# Nanobody design against a ClpX-type ZB domain protein

The target was a ClpX-type ZB domain-containing protein from Planctomycetota.

Target sequence: MAPMQRNENGQVVISCDFCGTDWDQVRPMIEGHRGSVICLDCVKQAIADESAPPSQYSCTMCIRDQLPTKLKQWEPSPRPPAANPTAIICHDCLQQASQAFHRDNDVPWSKPQ

Starting nanobody (numbered sequentially, without an antibody scheme): DVQLVESGGGLVQPGGSLRLSCAASGRFFRYRSMGWFRQAPGKEREFVVAILSDGTTKDAVSLEGRFTISRDNAKNTVYLQINSLRPEDTAVYYCASRMRLGGTSVTEEEDYFYWGQGTLVTVSS

In silico complex, binder last:
């Protein structure tokens, strides 16, 4: 398994694909496909820094690889060493993650307008 | 791949009982809140019941406890027990899963990202 999800002493350790930070079962995180994870802090950065992709890419969260290049995407820059080295989130998944956090009464954050 | 597959639907008589199953894929099942929704012919899809990662359940008030959700984390499976079936319970029943690990917001369709294809329950009059 990628370093974002590992077993330590019989426990599964879950880490954000985009920043590499371990989940403490308190910080807000969203699971995507194939065990992918994005945390709220990374969603906030992605909303601020979304840009057009330079070429065709695969979204870490939904695993689609034929995404429209006219839609924005995000990857961390600079990429933290502990993060998934190929993590990229597409616009659609970012919007869905943002909405999920926005509606979550346990999360003191609201999606920007 | 997070995939949800419902089973157990069919034709039942009023007053009967039925147990639906939802098999889920993925490693993080025990951290996800899961829900059941239903859609009767010509109506909007509506919330039925949800189970949080800690086992806490929430149900639609209008269904008055006839619908019980449970989970088996070892089998990555959620169950819906439907008792005292009525003709108005006829619907396609959908299993759904939130993207959010943990958390408690579970009663709205928009809280859920992953959806099964549904299983039809028909209650004969």

Every structure and outcome here was computed, and none was measured.

## Round 1: Gly103Pro

Gly103, in the binder's CDR3, only grazed target Asp104 and Asp106. Once it became proline, the predicted interaction was undermined, and the starting design remained the current lead. The variant could not be placed reliably on the target. Proline restricts the backbone, so the loop may have needed glycine's freedom here.

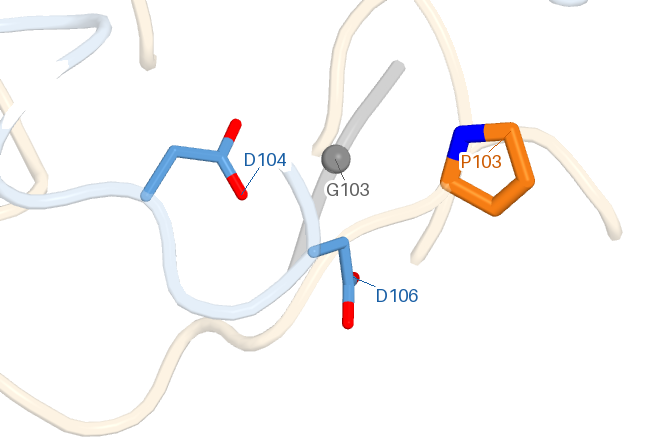
Gly103Pro near target Asp104 and Asp106, with the old side chain gray, the new one orange and target residues blue. These views use one predicted model apiece and draw its polar contacts as dashes; a bond that most other predictions lack is treated as absent in the text.

## Round 2: Arg100Ile

Arg100 in CDR3 lay against target Pro28 and Ile30 and formed a salt bridge with target Asp104. With Arg100Ile, predicted binding held steady, and the change was not kept. The pose was uncertain, but isoleucine may have supplied enough nonpolar contact to offset the missing charge.

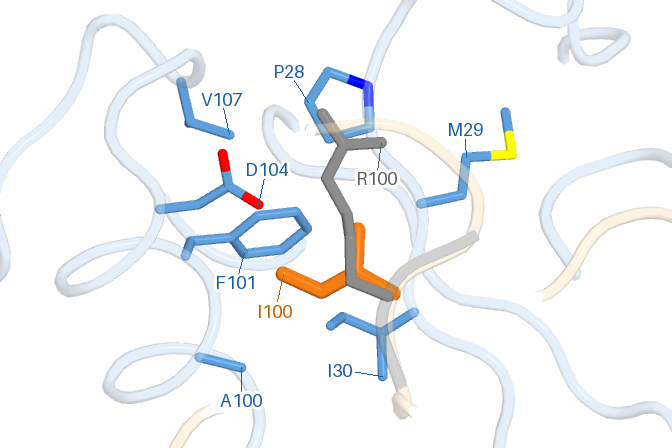
Arg100Ile among target Pro28, Ile30, Phe101 and Asp104.

## Round 3: Thr104Ser

Thr104 in CDR3 rested on target Asp106 and hydrogen-bonded to it through both backbone and side chain. For the Thr104Ser variant, predicted binding persisted roughly unchanged, and the current lead stayed. No dependable pose emerged. Serine retains the hydroxyl, which suggested that threonine's methyl group mattered little.

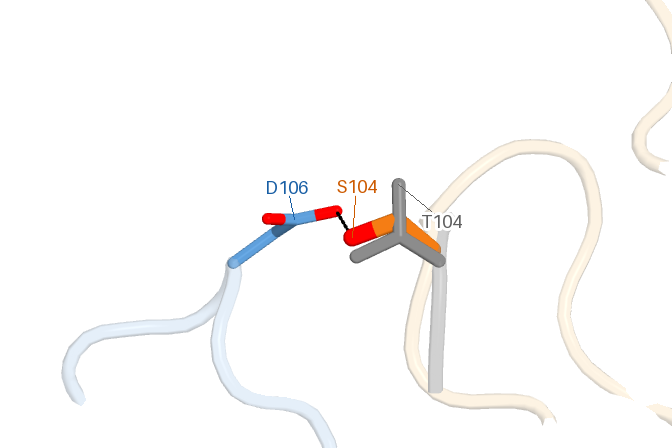
Thr104Ser beside target Asp106.

## Round 4: Arg100Gly

This change removed the CDR3 side chain that reached target Pro28, Ile30 and Asp104. Arg100Gly was predicted to be a worse binder and was dropped. Its contacts could not be established. Since isoleucine had been tolerated, the likelier problem was lost bulk or a looser backbone, more than lost charge.

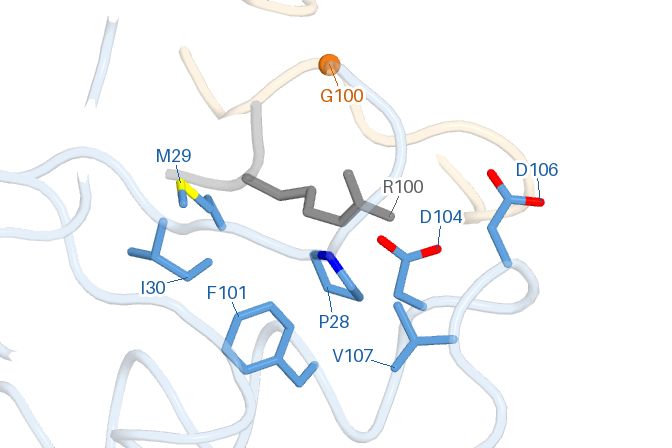
Arg100Gly overlaid on the earlier pose, near target Pro28, Ile30 and Asp104.

## Round 5: Tyr114Lys

Tyr114 in CDR3 hydrogen-bonded to the backbone of target Glu31. In simulations of the complex, Tyr114Lys was predicted to bind about as favorably as the current lead, which it did not replace. The lysine's placement was unresolved, though the result suggested that the aromatic ring was dispensable.

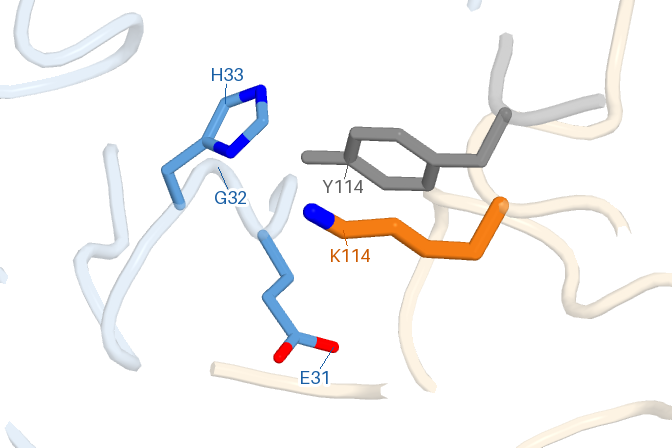
Tyr114Lys beside target Glu31, Gly32 and His33.

## Round 6: Phe28Tyr + Arg98Ser + Leu101Trp + Ser105Phe

Phe28 in CDR1 covered target Ile14, Glu31, Gly35 and Val37. In CDR3, Arg98 formed a salt bridge with target Asp104, and Ser105 bonded to the backbone of target Arg103. Leu101 touched target Trp23 and Glu31 and paired its backbone with target Met29.

Once these changes were made, the modelled interaction weakened, and the set was discarded. There was no trustworthy pose. The larger aromatic side chains may have crowded the interface, but no single change could be blamed.

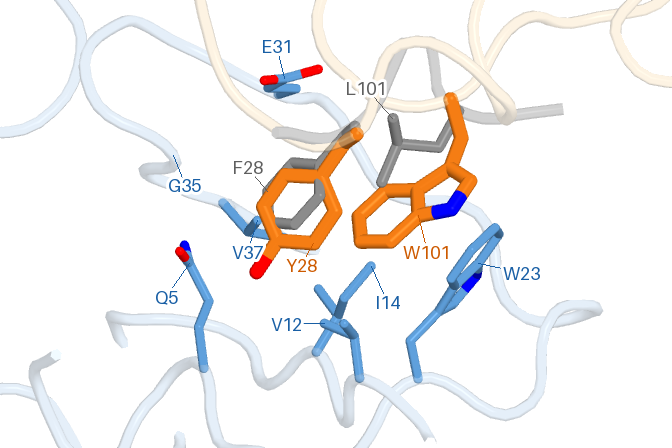
Leu101Trp and Phe28Tyr overlaid on the earlier pose, near target Ile14, Trp23, Glu31 and Val37.

## Round 7: Ser105Thr

Ser105 in CDR3 hydrogen-bonded to the backbone of target Arg103, a helix residue. With Ser105Thr, expected binding stayed level, and serine was retained. The threonine bonded to the backbone of target Asn105 instead, while binder Tyr114 lost its bond to target Glu31. Either small hydroxyl side chain seemed able to find a backbone partner here.

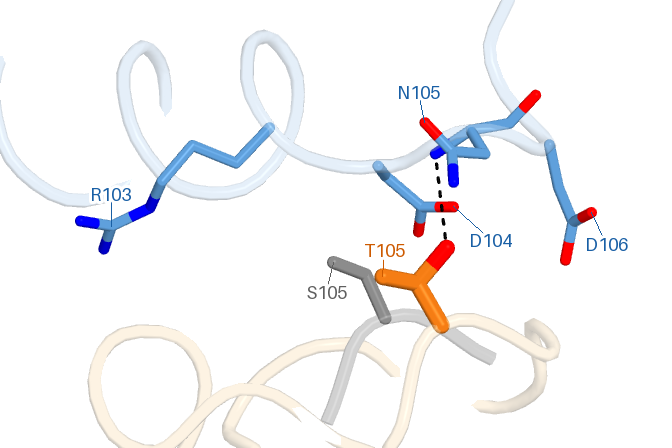
Ser105Thr alongside target Arg103, Asp104, Asn105 and Asp106.

## Round 8: Arg32Lys

Arg32 in CDR1 formed a salt bridge with Glu31, on a target strand. For the Arg32Lys variant, predicted binding improved, and it became the current lead. Lysine kept the salt bridge, while binder Leu101 lost its contact with that glutamate. The smaller charged group may have fitted better, but the contacts did not explain the gain.

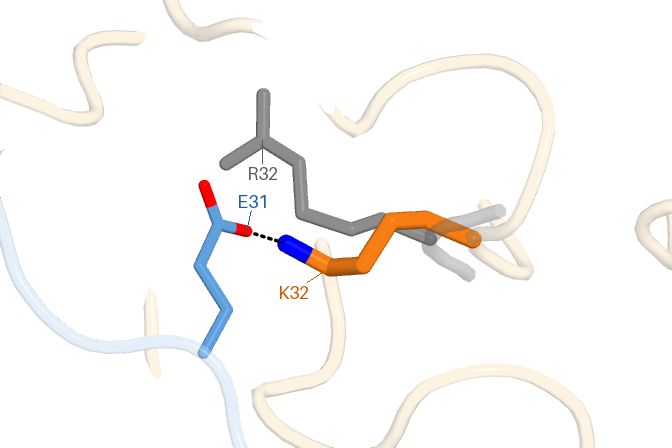
Arg32Lys beside target Glu31.

## Round 9: Gly102Leu

Gly102 in CDR3 made only glancing contact with target Trp23. Gly102Leu was predicted to be a far worse binder and was set aside. The variant had no well-defined position on the target. In this version of the binder, the loop may have been unable to accommodate a bulky side chain there.

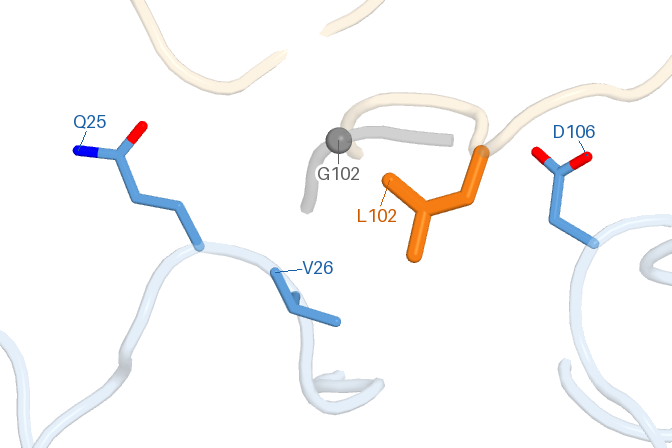
Gly102Leu overlaid on the earlier pose, near target Gln25, Val26 and Asp106.

## Round 10: Glu110Phe

Glu110 in CDR3 leaned on target Arg103 and hydrogen-bonded to it through its own backbone. In simulations, Glu110Phe was predicted to bind about as well as the current lead and was not adopted. Phenylalanine still lay against the arginine, without the hydrogen bond. Aromatic rings can interact favorably with arginine, which may have made this an even trade.

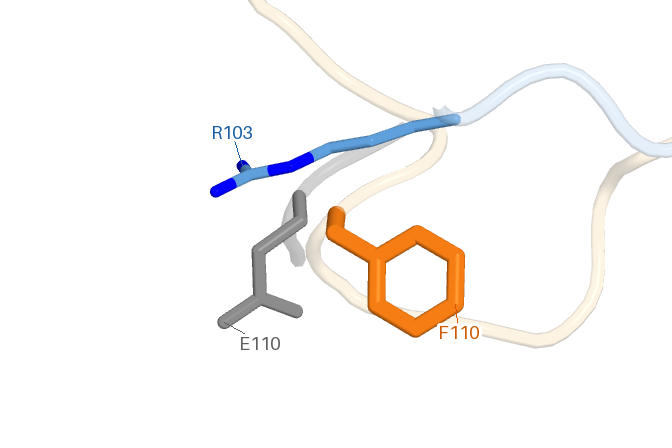
Glu110Phe beside target Arg103.

## Round 11: Met99Asn

Met99 in CDR3 touched target Ile30 and paired its backbone with that of target Glu31. Once Met99Asn was made, the predicted interaction was strengthened, and this variant, still carrying Lys32, became the current lead.

Asparagine kept the backbone pairing, nestled against target Glu31, and added side-chain hydrogen bonds to that residue's backbone and to target Gln96. Binder Asp1 gained a bond to the backbone of target Arg34 and binder Arg100 gained contact with target Ile30, while binder Glu110 lost its backbone bond to target Arg103. The short amide probably helped by bridging the target's strand and helix with bonds methionine could not make.

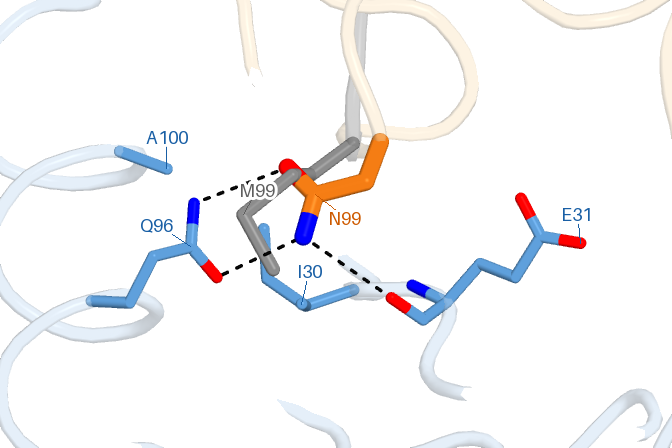
Met99Asn among target Ile30, Glu31, Gln96 and Ala100.

## Round 12: Gly102Leu

This change was tried again in the binder carrying Asn99, where Gly102 had no persistent target contact. With Gly102Leu, predicted binding fell sharply, and the current lead stood. The pose was again unreliable, so Asn99 had apparently not been enough to make leucine acceptable.

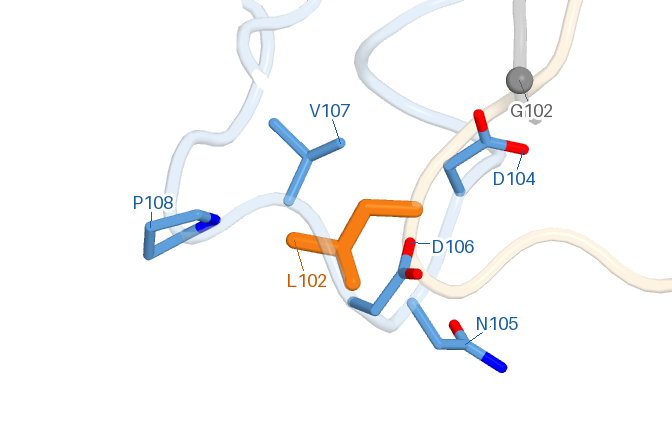
Gly102Leu overlaid on the earlier pose, near target Asp104, Asn105, Asp106 and Val107.

## Round 13: Phe28Tyr + Arg100Gln + Gly103Tyr + Tyr114Trp

Binder Phe28 still covered target Ile14, Glu31, Gly35 and Val37. In CDR3, Arg100 touched target Pro28, Ile30 and Phe101 and paired with target Asp104, which Gly103 just brushed. Binder Tyr114 hydrogen-bonded to target Glu31.

For this variant, computed binding deteriorated greatly, and it was rejected. The complex was too uncertain to yield contacts. Phe28Tyr and replacement of Gly103 had each featured in an earlier setback, making them suspects, but neither was isolated here.

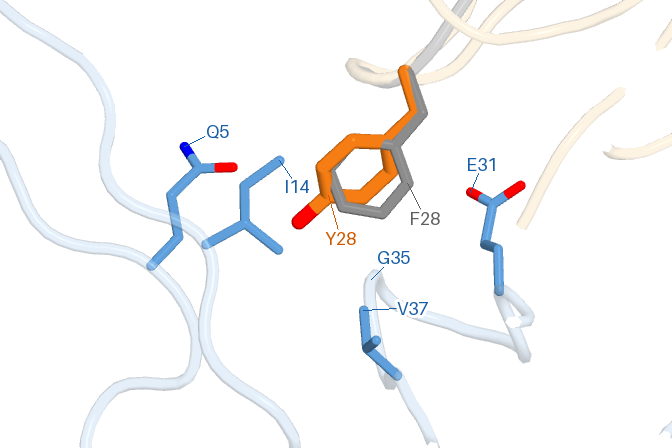
Phe28Tyr overlaid on the earlier pose, near target Ile14, Glu31, Gly35 and Val37.

## Round 14: Asn99Leu

Asn99 in CDR3 linked target Glu31 and Gln96 through hydrogen bonds. Asn99Leu was expected to be a worse binder, so asparagine stayed. Leucine kept the backbone pairing with target Glu31 and touched target Ile30, much as methionine had, but made no side-chain hydrogen bonds. Binder Asp1 also lost its bonds to target His33 and Arg34, and binder Arg100 its contact with target Ile30. The result supported a preference for a polar amide over a hydrophobic side chain of similar size.

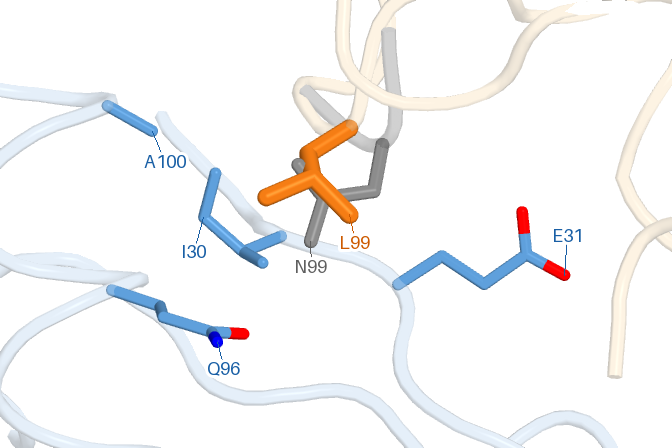
Asn99Leu among target Ile30, Glu31, Gln96 and Ala100.

## Round 15: Phe28Leu + Arg98Ser + Gly102Leu + Thr107Gly

Phe28 in CDR1 lay across target Ile14, Glu31, Gly35 and Val37. In CDR3, Arg98 bonded to the backbone of target Ala100 and formed a salt bridge with target Asp104, while Gly102 and Thr107 had no lasting target contacts. In simulations, the variant was predicted to bind more favorably than the current lead and replaced it, with all four changes carried forward.

Binder Leu28 touched target Gln5, Ile14 and Glu31, and binder Leu102 settled against target Trp23 and Gln25. Binder Ser98 and Gly107 made no regular contact. New hydrogen bonds joined binder Arg27 to the backbone of target Gln5, binder Tyr31 to target Gln25, and binder Thr104 to target Asp104.

Gly102Leu alone had been very damaging in the predictions, so its effect appeared to depend on the accompanying changes. Ser98 or Gly107 may have let CDR3 adjust around it, but no individual change could be credited.

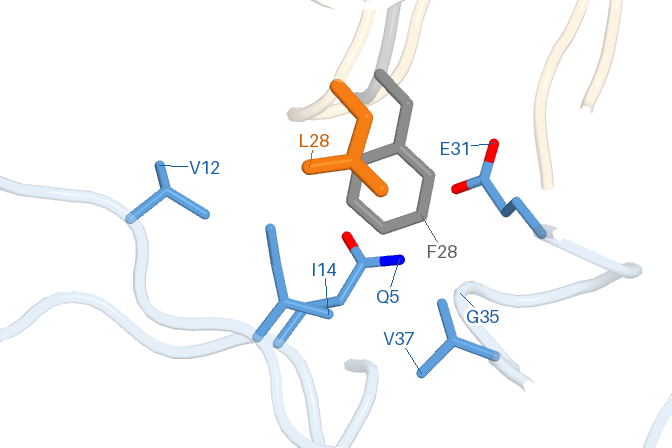
Phe28Leu near target Gln5, Ile14, Glu31 and Val37.

## Round 16: Asn99Met + Arg100Gly + Leu102Asn + Ser105Thr

All four positions lay in CDR3. Asn99 bridged target Glu31 and Gln96, and Arg100 contacted target Pro28, Ile30, Phe101 and Asp104. Leu102 rested on target Trp23 and Gln25, while Ser105 skimmed target Arg103 and Asp104. Once the changes were made, the predicted interaction was undermined, and the current lead was kept.

Binder Met99 retained the backbone pairing and touched target Ile30 and Gln96, without side-chain hydrogen bonds. Binder Gly100 hardly reached target Met29 and Ile30. Binder Asn102 touched target Trp23 and bonded to the backbone of target Gln25, while binder Thr105 touched target Arg103 and bonded to the backbone of target Asn105.

In CDR1, Arg27 lost its hold on target Gln5, and Tyr31 traded its bond to target Gln25 for contact with target Ile14. Earlier single changes pointed to positions 99 and 100 as likely contributors to the decline.

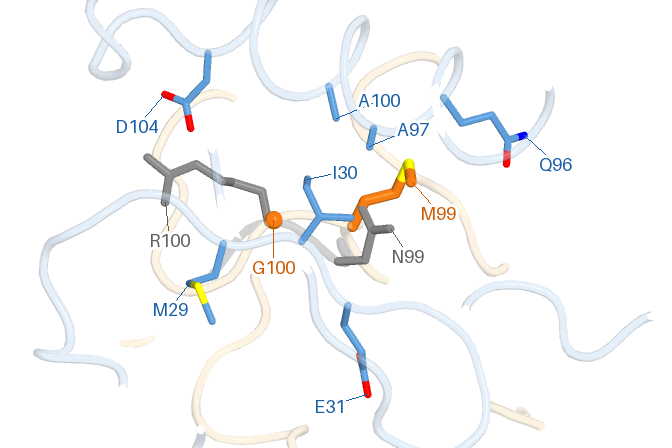
Asn99Met and Arg100Gly near target Ile30, Glu31, Gln96 and Asp104.

## Round 17: Ser53Ala

Ser53 in CDR2 had no sustained contact with the target. With Ser53Ala, modelled binding weakened greatly, and serine was retained. The binder adopted a different pose, in which the alanine lightly touched target Ile30, Gln96 and Ala100. The hydroxyl may have supported the binder's own loop structure, though the target contacts could not show this.

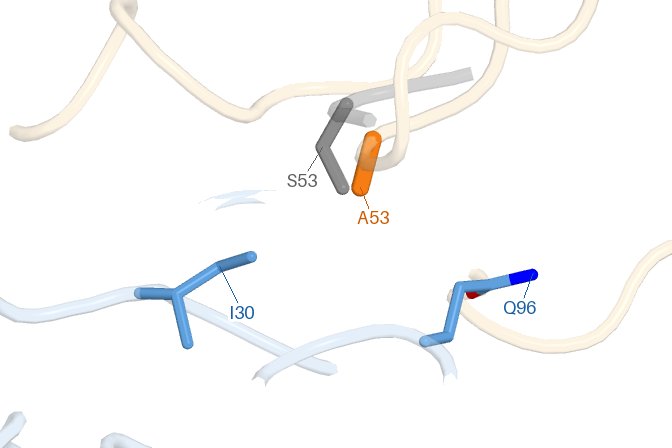
Ser53Ala near target Ile30 and Gln96, with the old binder overlaid on the new pose.

## Round 18: Arg27Val

Arg27 in CDR1 lay along target strand residues Gln5 and Val12 and hydrogen-bonded to the backbone of the glutamine. For the Arg27Val variant, predicted binding deteriorated severely, and the change was discarded. No credible pose was found. Valine lacks arginine's reach and side-chain hydrogen-bond donors, so it likely could not maintain this attachment.

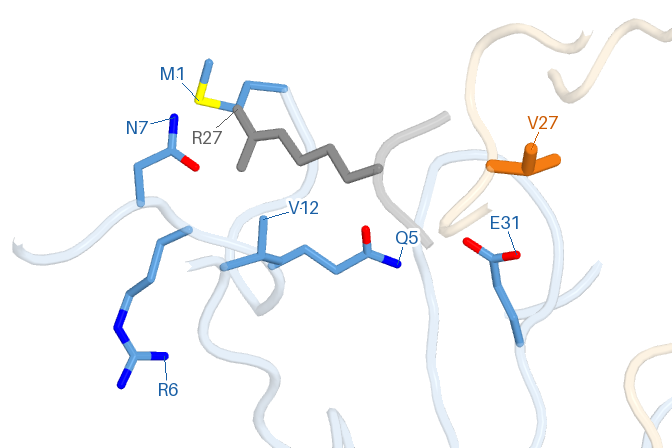
Arg27Val overlaid on the earlier pose, near target Gln5, Arg6, Asn7 and Val12.

## Final design

The best design came from round 15 and carried Phe28Leu + Arg32Lys + Arg98Ser + Met99Asn + Gly102Leu + Thr107Gly. It was predicted to bind far better than the starting nanobody, and its interface was modelled with confidence.

Final sequence: DVQLVESGGGLVQPGGSLRLSCAASGRLFRYKSMGWFRQAPGKEREFVVAILSDGTTKDAVSLEGRFTISRDNAKNTVYLQINSLRPEDTAVYYCASSNRLLGTSVGEEEDYFYWGQGTLVTVSS

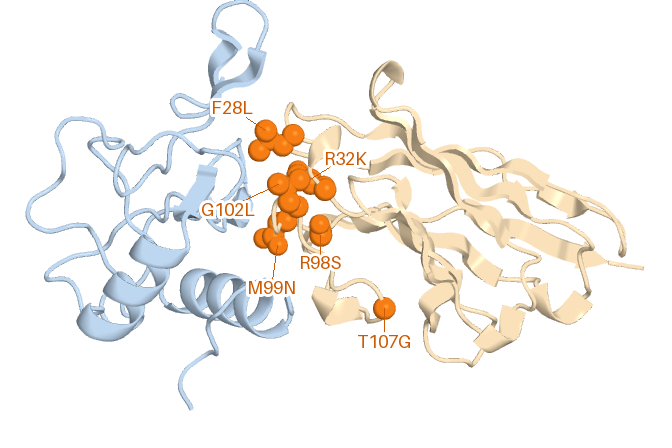
The final complex, with the target pale blue, the binder pale orange and side chains that differ from the start as orange spheres.

## What the predictions favored

The interface centered on the target strand from Met29 to Glu31, which paired with the backbone of binder residues 99 and 101. At binder position 99, the predictions favored asparagine, able to bond to target Glu31 and Gln96. Position 100 needed a substantial side chain over target Pro28 and Ile30, although its charge appeared optional. Binder Leu101 and Leu102 covered target Trp23, but Leu102 was favorable only as part of the round 15 combination.

In CDR1, the predictions favored lysine over arginine at position 32, opposite target Glu31, and the long, polar Arg27 against target Gln5 and Val12. Binder Leu28 supplied nonpolar contact with target Ile14. Toward the edge, binder Thr104 bonded to target Asp104 and Asp106, and binder Glu110 and Asp111 formed salt bridges with target Arg103. Binder positions 104, 105, 110 and 114 each tolerated a substitution without predicted gain.

The predictions argued against methionine or leucine at binder position 99, glycine at 100, proline at 103, valine at 27, Gly102Leu on its own, and the combinations that added several large aromatics. They also favored keeping binder Ser53, even though it made no steady contact with the target.